# Mutations at the interface of a minibinder and a Roadblock/LAMTOR2 domain

A tyrosine stands out from one helix of the target, a Roadblock/LAMTOR2 domain-containing protein from Oceanospirillaceae. Isoleucines lie beside it, and nearby runs a strand whose backbone is available for pairing. Our binder for this site has 65 residues. The structures and binding effects described here may be plausible, but all are computed and none is measured.

Target sequence: MSDLLGSVDKEGLVLCSCVLKGKQVVTSSFGKKVRNHETIAKQTFSYIFLNVSKHKSKHNEAHLEIGDKRLSGFLLKADTVLVCLSDKETSVTQVRAHIKQIQSKVLQAEVERMLA

Starting binder: NEEDEELEELLEENLKVEAEDEDIYMVIRVNDELSRYLENPDEASRKVLEKVLDFFKKKIDKFLQ

In silico complex, binder last:
């Protein structure tokens, strides 16, 4: 199920991840210890990016720092957000770069599947 | 109900959510008190979590408007 998340999750960079579509978590590698972080991400990032769209804001990325962790939301396309959990000390720039690489590969893979 | 209203006032006075604007992204920083509630709620803390998330949404509204 989570081949994409296996590519997103990376020791030392992304502890776990999930994909939001609208207000729903459609795939997730969040475990029970971080279930509250998943709930927070679901409600917060779906709210943020719904309202970014309504206000025509240019923001396509949001970060929520809680305790020693950071939740990062990356808008992949309308209504679809990739959420990553990282330690707060982990570089946001490195996480962003990692996601940009994976995002491109996923989009190419989806196009290839559609054409097959 | 009166206890719920007192809790909301205490949360507004003692819990802080910060937001920063950048060119292409937004950063929200949660202070230590709120972090404790968000990281490890029990059943009673679930009700608090819902109120905190509503408060959070109000802050996001102000930031985006």
């Amino acid at each position: 199920m989570s081949d994409l998340l296996g590519s997103v999750d990376k020791e030392g960079l992304v502890l776990c991840s999930c994909v939001l579509k609208g207000k729903q978590v459609v795939t997730s590698s969040f475990g029970k210890k971080v279930r509250n972080h998943e709930t927070i991400a679901k409600q917060t990032f779906s709210y943020i990016f719904l309202n970014v769209s309504k206000h025509k804001s240019k923001h396509n990325e949001a970060h929520l720092e809680i305790g020693d962790k950071r939740l990062s939301g990356f808008l992949l396309k309308a209504d679809t957000v990739l959420v990553c959990l990282s330690d707060k000390e982990t570089s946001v720039t490195q996480v962003r770069a990692h996601i940009k690489q994976i995002q491109s590969k996923v989009l190419q893979a989806e196009v290839e599947r559609m054409l097959a | 109900n009166e206890e719920d209203e007192e809790l909301e006032e205490l949360l507004e006075e003692n819990l802080k959510v910060e937001a920063e604007d950048e060119d292409i992204y937004m950063v929200i920083r949660v202070n230590d008190e709120l972090s404790r509630y968000l990281e490890n709620p029990d059943e009673a803390s679930r009700k608090v979590l819902e109120k905190v998330l509503d408060f959070f949404k109000k802050k996001i509204d102000k930031f985006l408007q």

In the starting model, the binder's second strand lies along target residues Glu61 to Glu65, held by backbone hydrogen bonds from Met26, Ile28 and Val30. Its second helix covers target His37, Ile40 and Ile66, while its third passes over that tyrosine, Tyr47, and the adjacent Ile48. Each variant is made from, and compared with, the best design so far, which I call the incumbent.

1. Glu22→Gln removes a charge from a binder loop, where the glutamate only grazes target His59. It would seem that the mutation leaves predicted affinity about where it was. The glutamine finds no lasting partner on the target, so this peripheral charge probably counts for little. The starting design remains the incumbent.

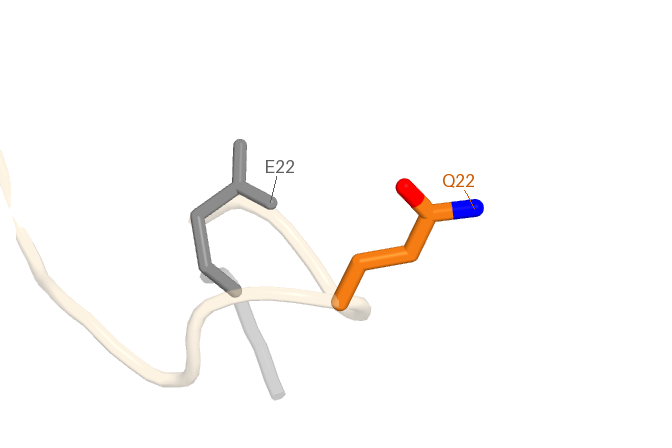
Glu22→Gln, with the old binder laid onto the new pose, the old side chain gray and the new one orange; target residues, blue in the close-ups, are too distant to be drawn here. These views use one predicted model apiece and draw its polar contacts as dashes; only those that persist from model to model count as bonds in the text.

2. Let's talk about Leu38→Met, in the binder's second helix, where the leucine rests against target Ile40 and Ile66. It makes no appreciable difference to predicted binding. The methionine keeps Ile40 but loses Ile66, and binder Glu39 gains a hydrogen bond to target His37. One hydrophobic side chain apparently serves about as well as the other, and Leu38 stays.

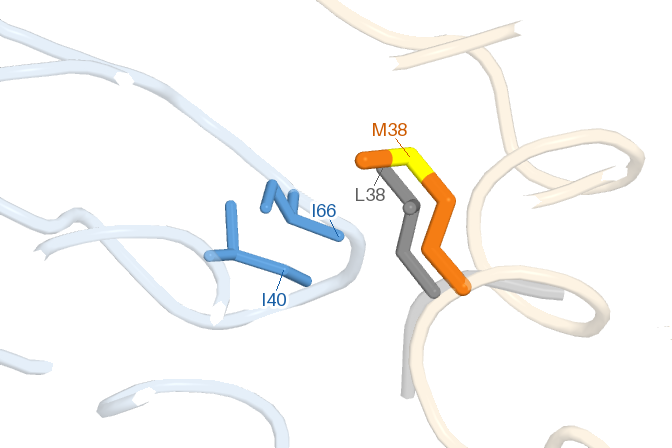
Leu38→Met beside target Ile40 and Ile66.

3. Met26→Asn puts a short amide on the binder's pairing strand. The methionine leans on target Ile48, and its backbone hydrogen-bonds to target Glu61 and His63. The calculation suggests poorer binding. The variant cannot be placed reliably on the target, so there are no new contacts to read. Asparagine is a poor strand former and a polar neighbor for an isoleucine, and either could explain the loss.

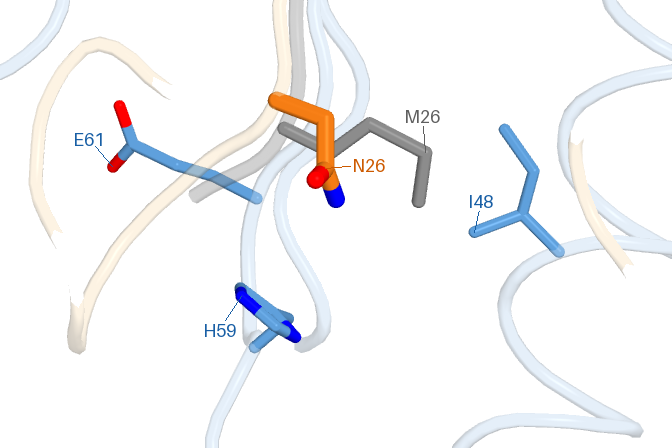
Met26→Asn with target Ile48, His59 and Glu61.

4. Met26→Tyr/Gln65→His replaces that same methionine by target Ile48, along with the binder's last residue, which just brushes target His55. The computed verdict is that the pair destabilizes binding. No trustworthy arrangement of the complex emerges. Perhaps position 26 suits a flexible, nonpolar chain better than either an amide or a bulky ring, but the histidine could share the blame. The incumbent stands.

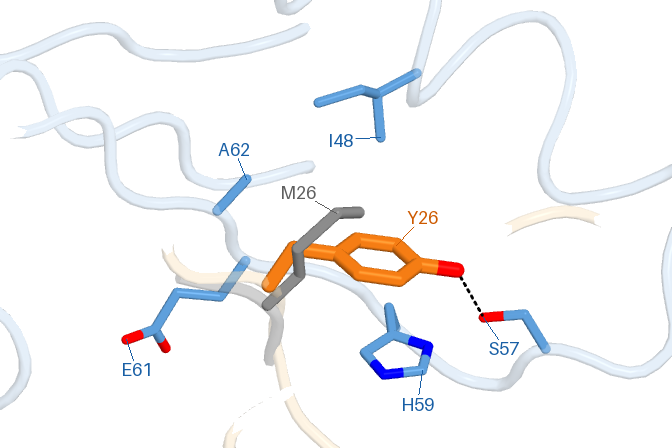
Met26→Tyr with target Ile48, Ser57, His59, Glu61 and Ala62.

5. Val30→Trp/Glu39→Leu changes two binder residues that touch target Ile66. Val30 also pairs with the backbone of target Glu65, while Glu39 lies against target His37, close to the like charge of Asp68. With both mutations, the modelled affinity stays roughly level. Trp30 preserves the valine's contacts, and Leu39 keeps His37 and Ile66 while adding a backbone hydrogen bond to target Asn36. Binder Phe56 also reaches target Ile48. These additions bring no clear net benefit, and neither mutation is kept.

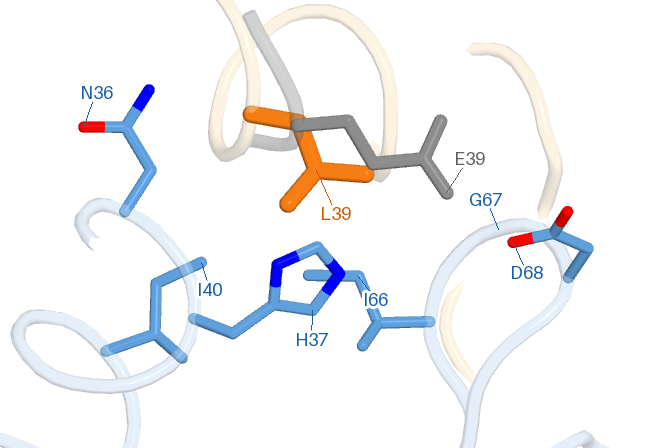
Glu39→Leu among target Asn36, His37, Ile40, Ile66 and Asp68.

6. Val30→Glu/Glu39→Lys puts a charge in place of the binder valine on target Ile66 and reverses the charge facing target Asp68. On this prediction, binding would be much the same. Lys39 forms a salt bridge with Asp68, but Glu30 has no stable hold on the target. The backbone bond from binder Met26 to target Glu61 also goes, as does the contact of binder Ser35 with Ile66. Better electrostatics may be offsetting a frayed strand pairing, and the incumbent is unchanged.

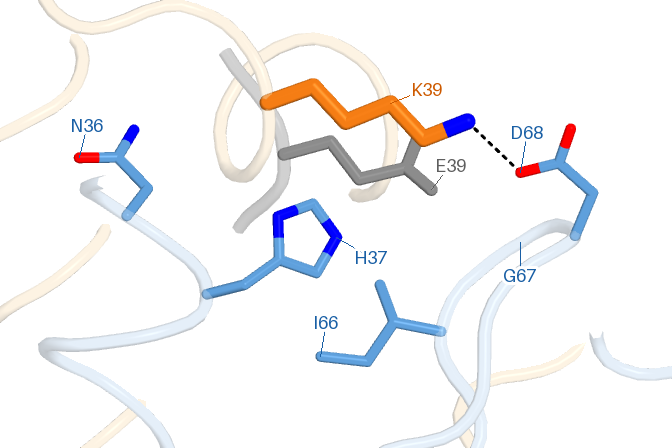
Glu39→Lys among target Asn36, His37, Ile66, Gly67 and Asp68.

7. Ile28→Leu alters the middle of the binder's pairing strand, where the isoleucine meets target Leu64 and makes backbone hydrogen bonds with target His63 and Glu65. The swap appears to leave computed affinity essentially as it was. Leucine reproduces all of those interactions, which suggests that the exact branching of the side chain is unimportant. Ile28 is retained.

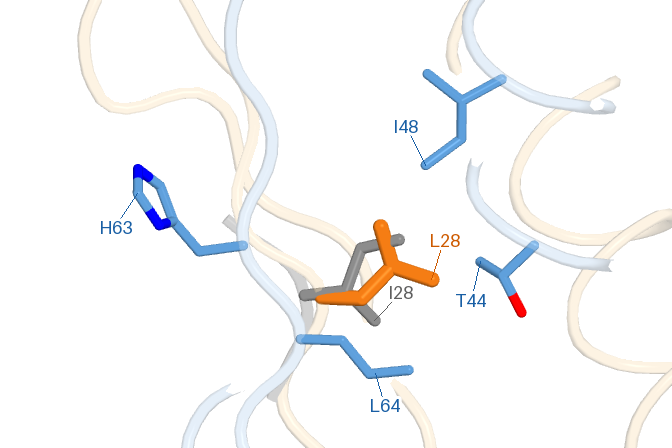
Ile28→Leu with target Thr44, Ile48, His63 and Leu64.

8. Now consider Ile24→Lys/Glu39→Leu. Binder Ile24 sits in a loop, bonded through its backbone to that of target Asn60, and Glu39 is the acid lying on target His37 and Ile66 near Asp68. The pair is predicted to help binding, and this variant becomes the incumbent. Lys24 gives up the Asn60 bond and only skims target His59 and Glu61. Leu39 again covers His37 and Ile66, with a backbone bond to target Asn36. Elsewhere, binder Asp23 gains a backbone hydrogen bond to His59, and binder Tyr25 reaches target Arg96. Trading a repelled carboxylate for a nonpolar group makes chemical sense, but Leu39 brought no gain alongside Trp30 in variant 5, so I cannot credit either mutation alone.

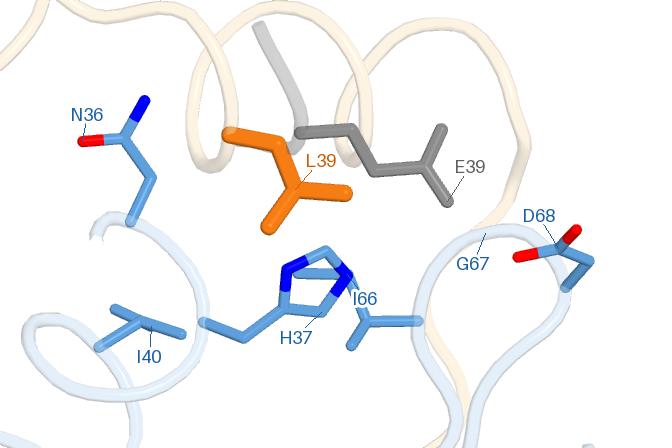
Glu39→Leu with target Asn36, His37, Ile40, Ile66 and Asp68.

9. Ile28→Glu introduces an acid where the binder's isoleucine lies against target Leu64, at the center of the paired strands. Modelling points to poorer binding and yields no dependable placement of the binder. Since leucine is tolerated here, the likely problem is the cost of burying a charge among hydrophobic side chains. The mutation is dropped.

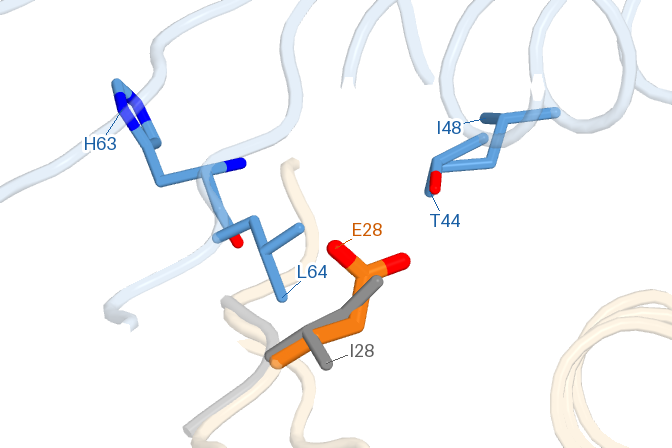
Ile28→Glu with target Thr44, Ile48, His63 and Leu64.

10. Leu38→Val shortens a binder side chain that, in the current incumbent, contacts target Ile66. The predicted verdict is neutral for binding. The valine touches both Ile40 and Ile66 of the target despite its smaller size. Taken with the methionine in variant 2, this suggests a patch that accepts several nonpolar shapes. Leu38 again stays.

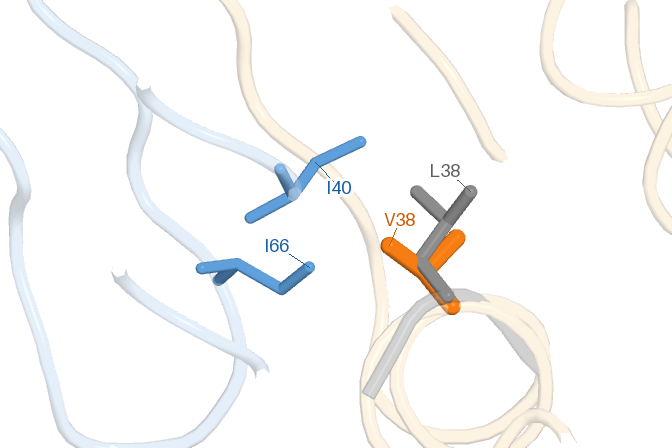
Leu38→Val beside target Ile40 and Ile66.

11. Arg29→Ala/Leu64→His changes two separate parts of the binder. Arg29 lies along target Glu65 and forms a salt bridge with it, while the binder's Leu64, late in the third helix, lightly touches target Ile48, His55, Ser57 and His59. With these mutations, the expected affinity falls, and the modelled complex is too uncertain to interpret. Losing the salt bridge could be responsible, as could making the helix end more polar. Neither mutation is carried forward.

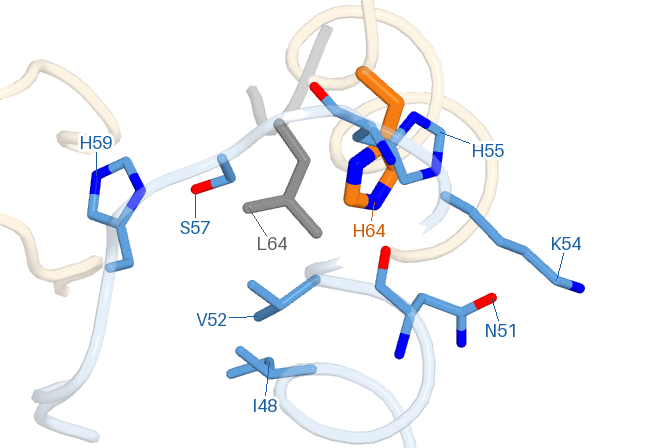
Binder Leu64→His, with the variant laid onto the earlier design's pose, near target Ile48, Asn51, Val52, His55 and His59.

12. Gln65→Glu adds a negative charge to the binder's last residue, which has no persistent target contact in the incumbent. By this calculation, binding would be hardly different. The glutamate stays just as disengaged, presumably facing solvent, and the incumbent holds.

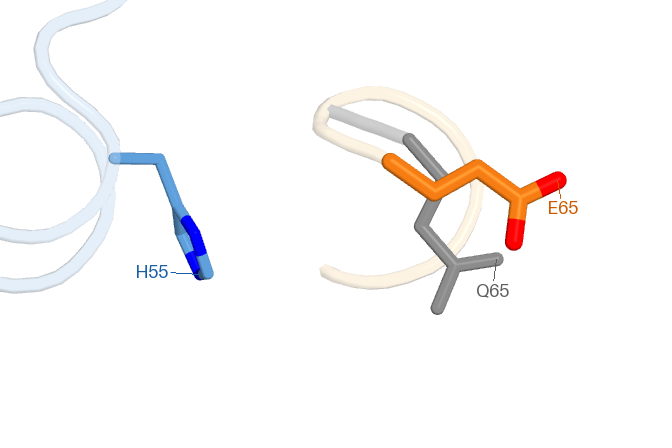
Binder Gln65→Glu with target His55.

13. Lys57→Phe places an aromatic ring on the binder's third helix, where the lysine rests on target Tyr47. It would seem to leave predicted affinity far higher, and the variant becomes the incumbent. Phe57 spans target Gln43, Thr44 and Tyr47, and probably buries this helical surface more fully than lysine can, with no charge to desolvate. The model also shifts further away: binder Asp21 now lies against target His59 and hydrogen-bonds to it, and binder Leu64 settles on target Ile48. In exchange, binder Asp23, Val27 and Ser35 lose their respective interactions with target His59, His63 and Ile66. The gain belongs to this single mutation, though some of it may come through those adjustments.

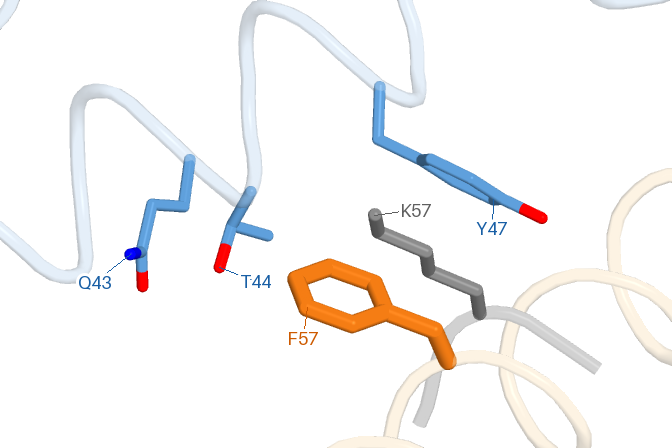
Lys57→Phe with target Gln43, Thr44 and Tyr47.

14. Let's turn to Ala19→Ser, in the binder's first strand, where the alanine makes no sustained contact with the target. It hurts predicted binding badly and is not kept. The serine just reaches target His59, while binder Asp21 loses both its hydrogen bond and its packing there, and binder Leu38 leaves target Ile40. New contacts from binder Met26 to His59 and from binder Leu64 to target His55 evidently do not compensate. I suspect that the added hydroxyl disturbs how the binder sits around His59.

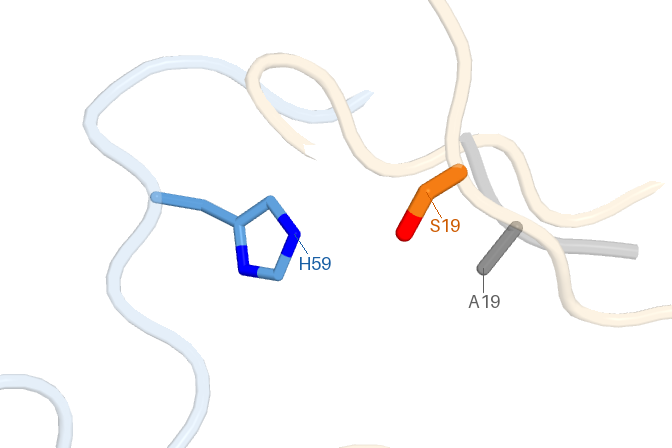
Ala19→Ser near target His59, with the old binder laid onto the new pose.

15. Asp23→Gly removes the side chain from a binder loop residue in only glancing contact with target His59. The computation suggests much poorer binding. Glycine touches His59 just as faintly, but binder Asp21 again loses its hold on that histidine. Binder Val27 also comes away from target Glu65, while binder Leu64 picks up target His55. Glycine's flexibility may loosen the loop that positions Asp21, which would explain how so marginal a contact residue can matter. Asp23 stays.

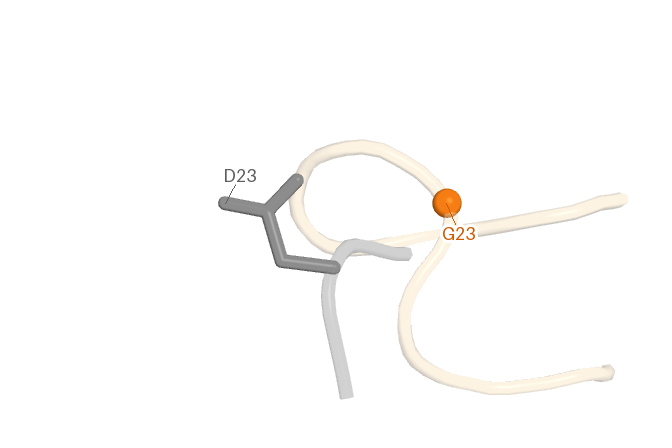
Asp23→Gly, with no target residue near enough to be drawn.

16. Ala19→Ser/Met26→Ile combines the serine with a branched residue on the binder's pairing strand. In the incumbent, Ala19 has no regular target partner, and Met26 bonds through its backbone to target Glu61 and His63. The modelled verdict is strongly destabilizing for binding. Ser19 and the backbone of binder Asp23 now hydrogen-bond to target His59, and Ile26 keeps the strand pairing while touching target His59 and Ala62. However, binder Asp21 loses His59 and binder Tyr25 loses His63. The serine is already very costly alone, so all we learn of the isoleucine is that it provides no rescue. Both are discarded.

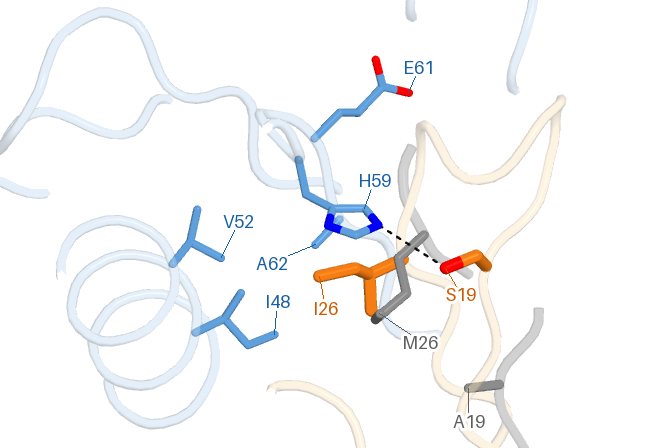
Ala19→Ser/Met26→Ile with target Ile48, Val52, His59, Glu61 and Ala62.

17. Tyr25→Trp/Leu64→Phe enlarges two binder side chains. The tyrosine lies across target Glu61, His63 and Arg96, and the leucine sits on target Ile48. On this prediction, the pair would make binding weaker. Trp25 keeps Glu61 and Arg96 but loses His63, while Phe64 adds target Asn51 and Val52 to Ile48. Binder Lys24 gains a backbone bond with target Asn60, and binder Asp21 loses its close packing with target His59. The lost histidine contacts may outweigh the additions, but the contacts do not identify which mutation is responsible. Neither is adopted.

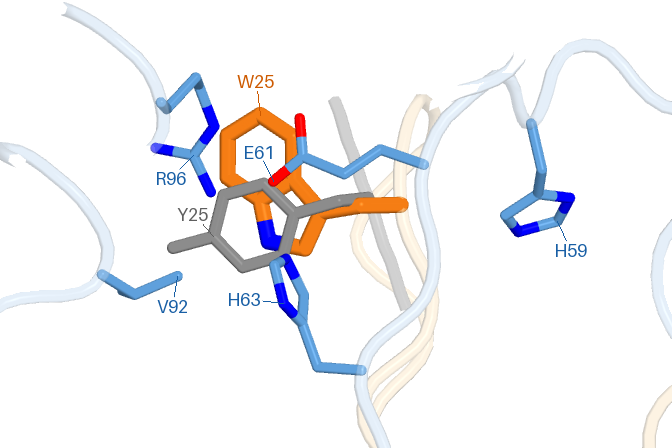
Tyr25→Trp with target His59, Glu61, His63, Val92 and Arg96.

The best design overall is variant 13, carrying Ile24→Lys/Glu39→Leu/Lys57→Phe. It is predicted to bind far better than the starting design, and its interface is modelled with confidence.

Final binder: NEEDEELEELLEENLKVEAEDEDKYMVIRVNDELSRYLLNPDEASRKVLEKVLDFFFKKIDKFLQ

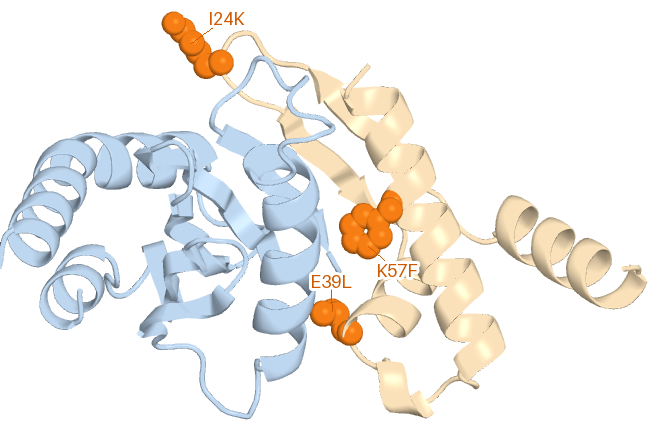
The whole final complex, with the target pale blue, the binder pale orange and the side chains that differ from the start as orange spheres.

The predictions favor a binder that pairs a strand with target Glu61 to Glu65, through the backbones of positions 26, 28 and 30. Position 28 wants a hydrophobic residue against target Leu64, with isoleucine and leucine about equal. Methionine is the best-supported choice at 26. On either side, binder Tyr25 covers target Glu61, His63 and Arg96, and binder Arg29 bridges to Glu65. Both look worth keeping, although each is changed only alongside another mutation.

Over the target's helix, the clearest predicted gain comes from phenylalanine at binder position 57, against Gln43, Thr44 and Tyr47. Around it, binder Ile60 and Leu64 cover target Ile48, Phe56 meets the target's Leu64, and Asp61 bonds to target Tyr47 and Lys54. Near target Ile40 and Ile66, binder position 38 accepts leucine, methionine or valine, while leucine at 39 is favored in combination with lysine at 24.

Finally, the models favor keeping binder Asp21 on target His59, with Ala19 and Asp23 intact, since every large predicted loss coincides with the loss of that hydrogen bond. They argue against serine at 19, glycine at 23, asparagine at 26 and glutamate at 28, and against assuming that a residue with little direct contact is free to change.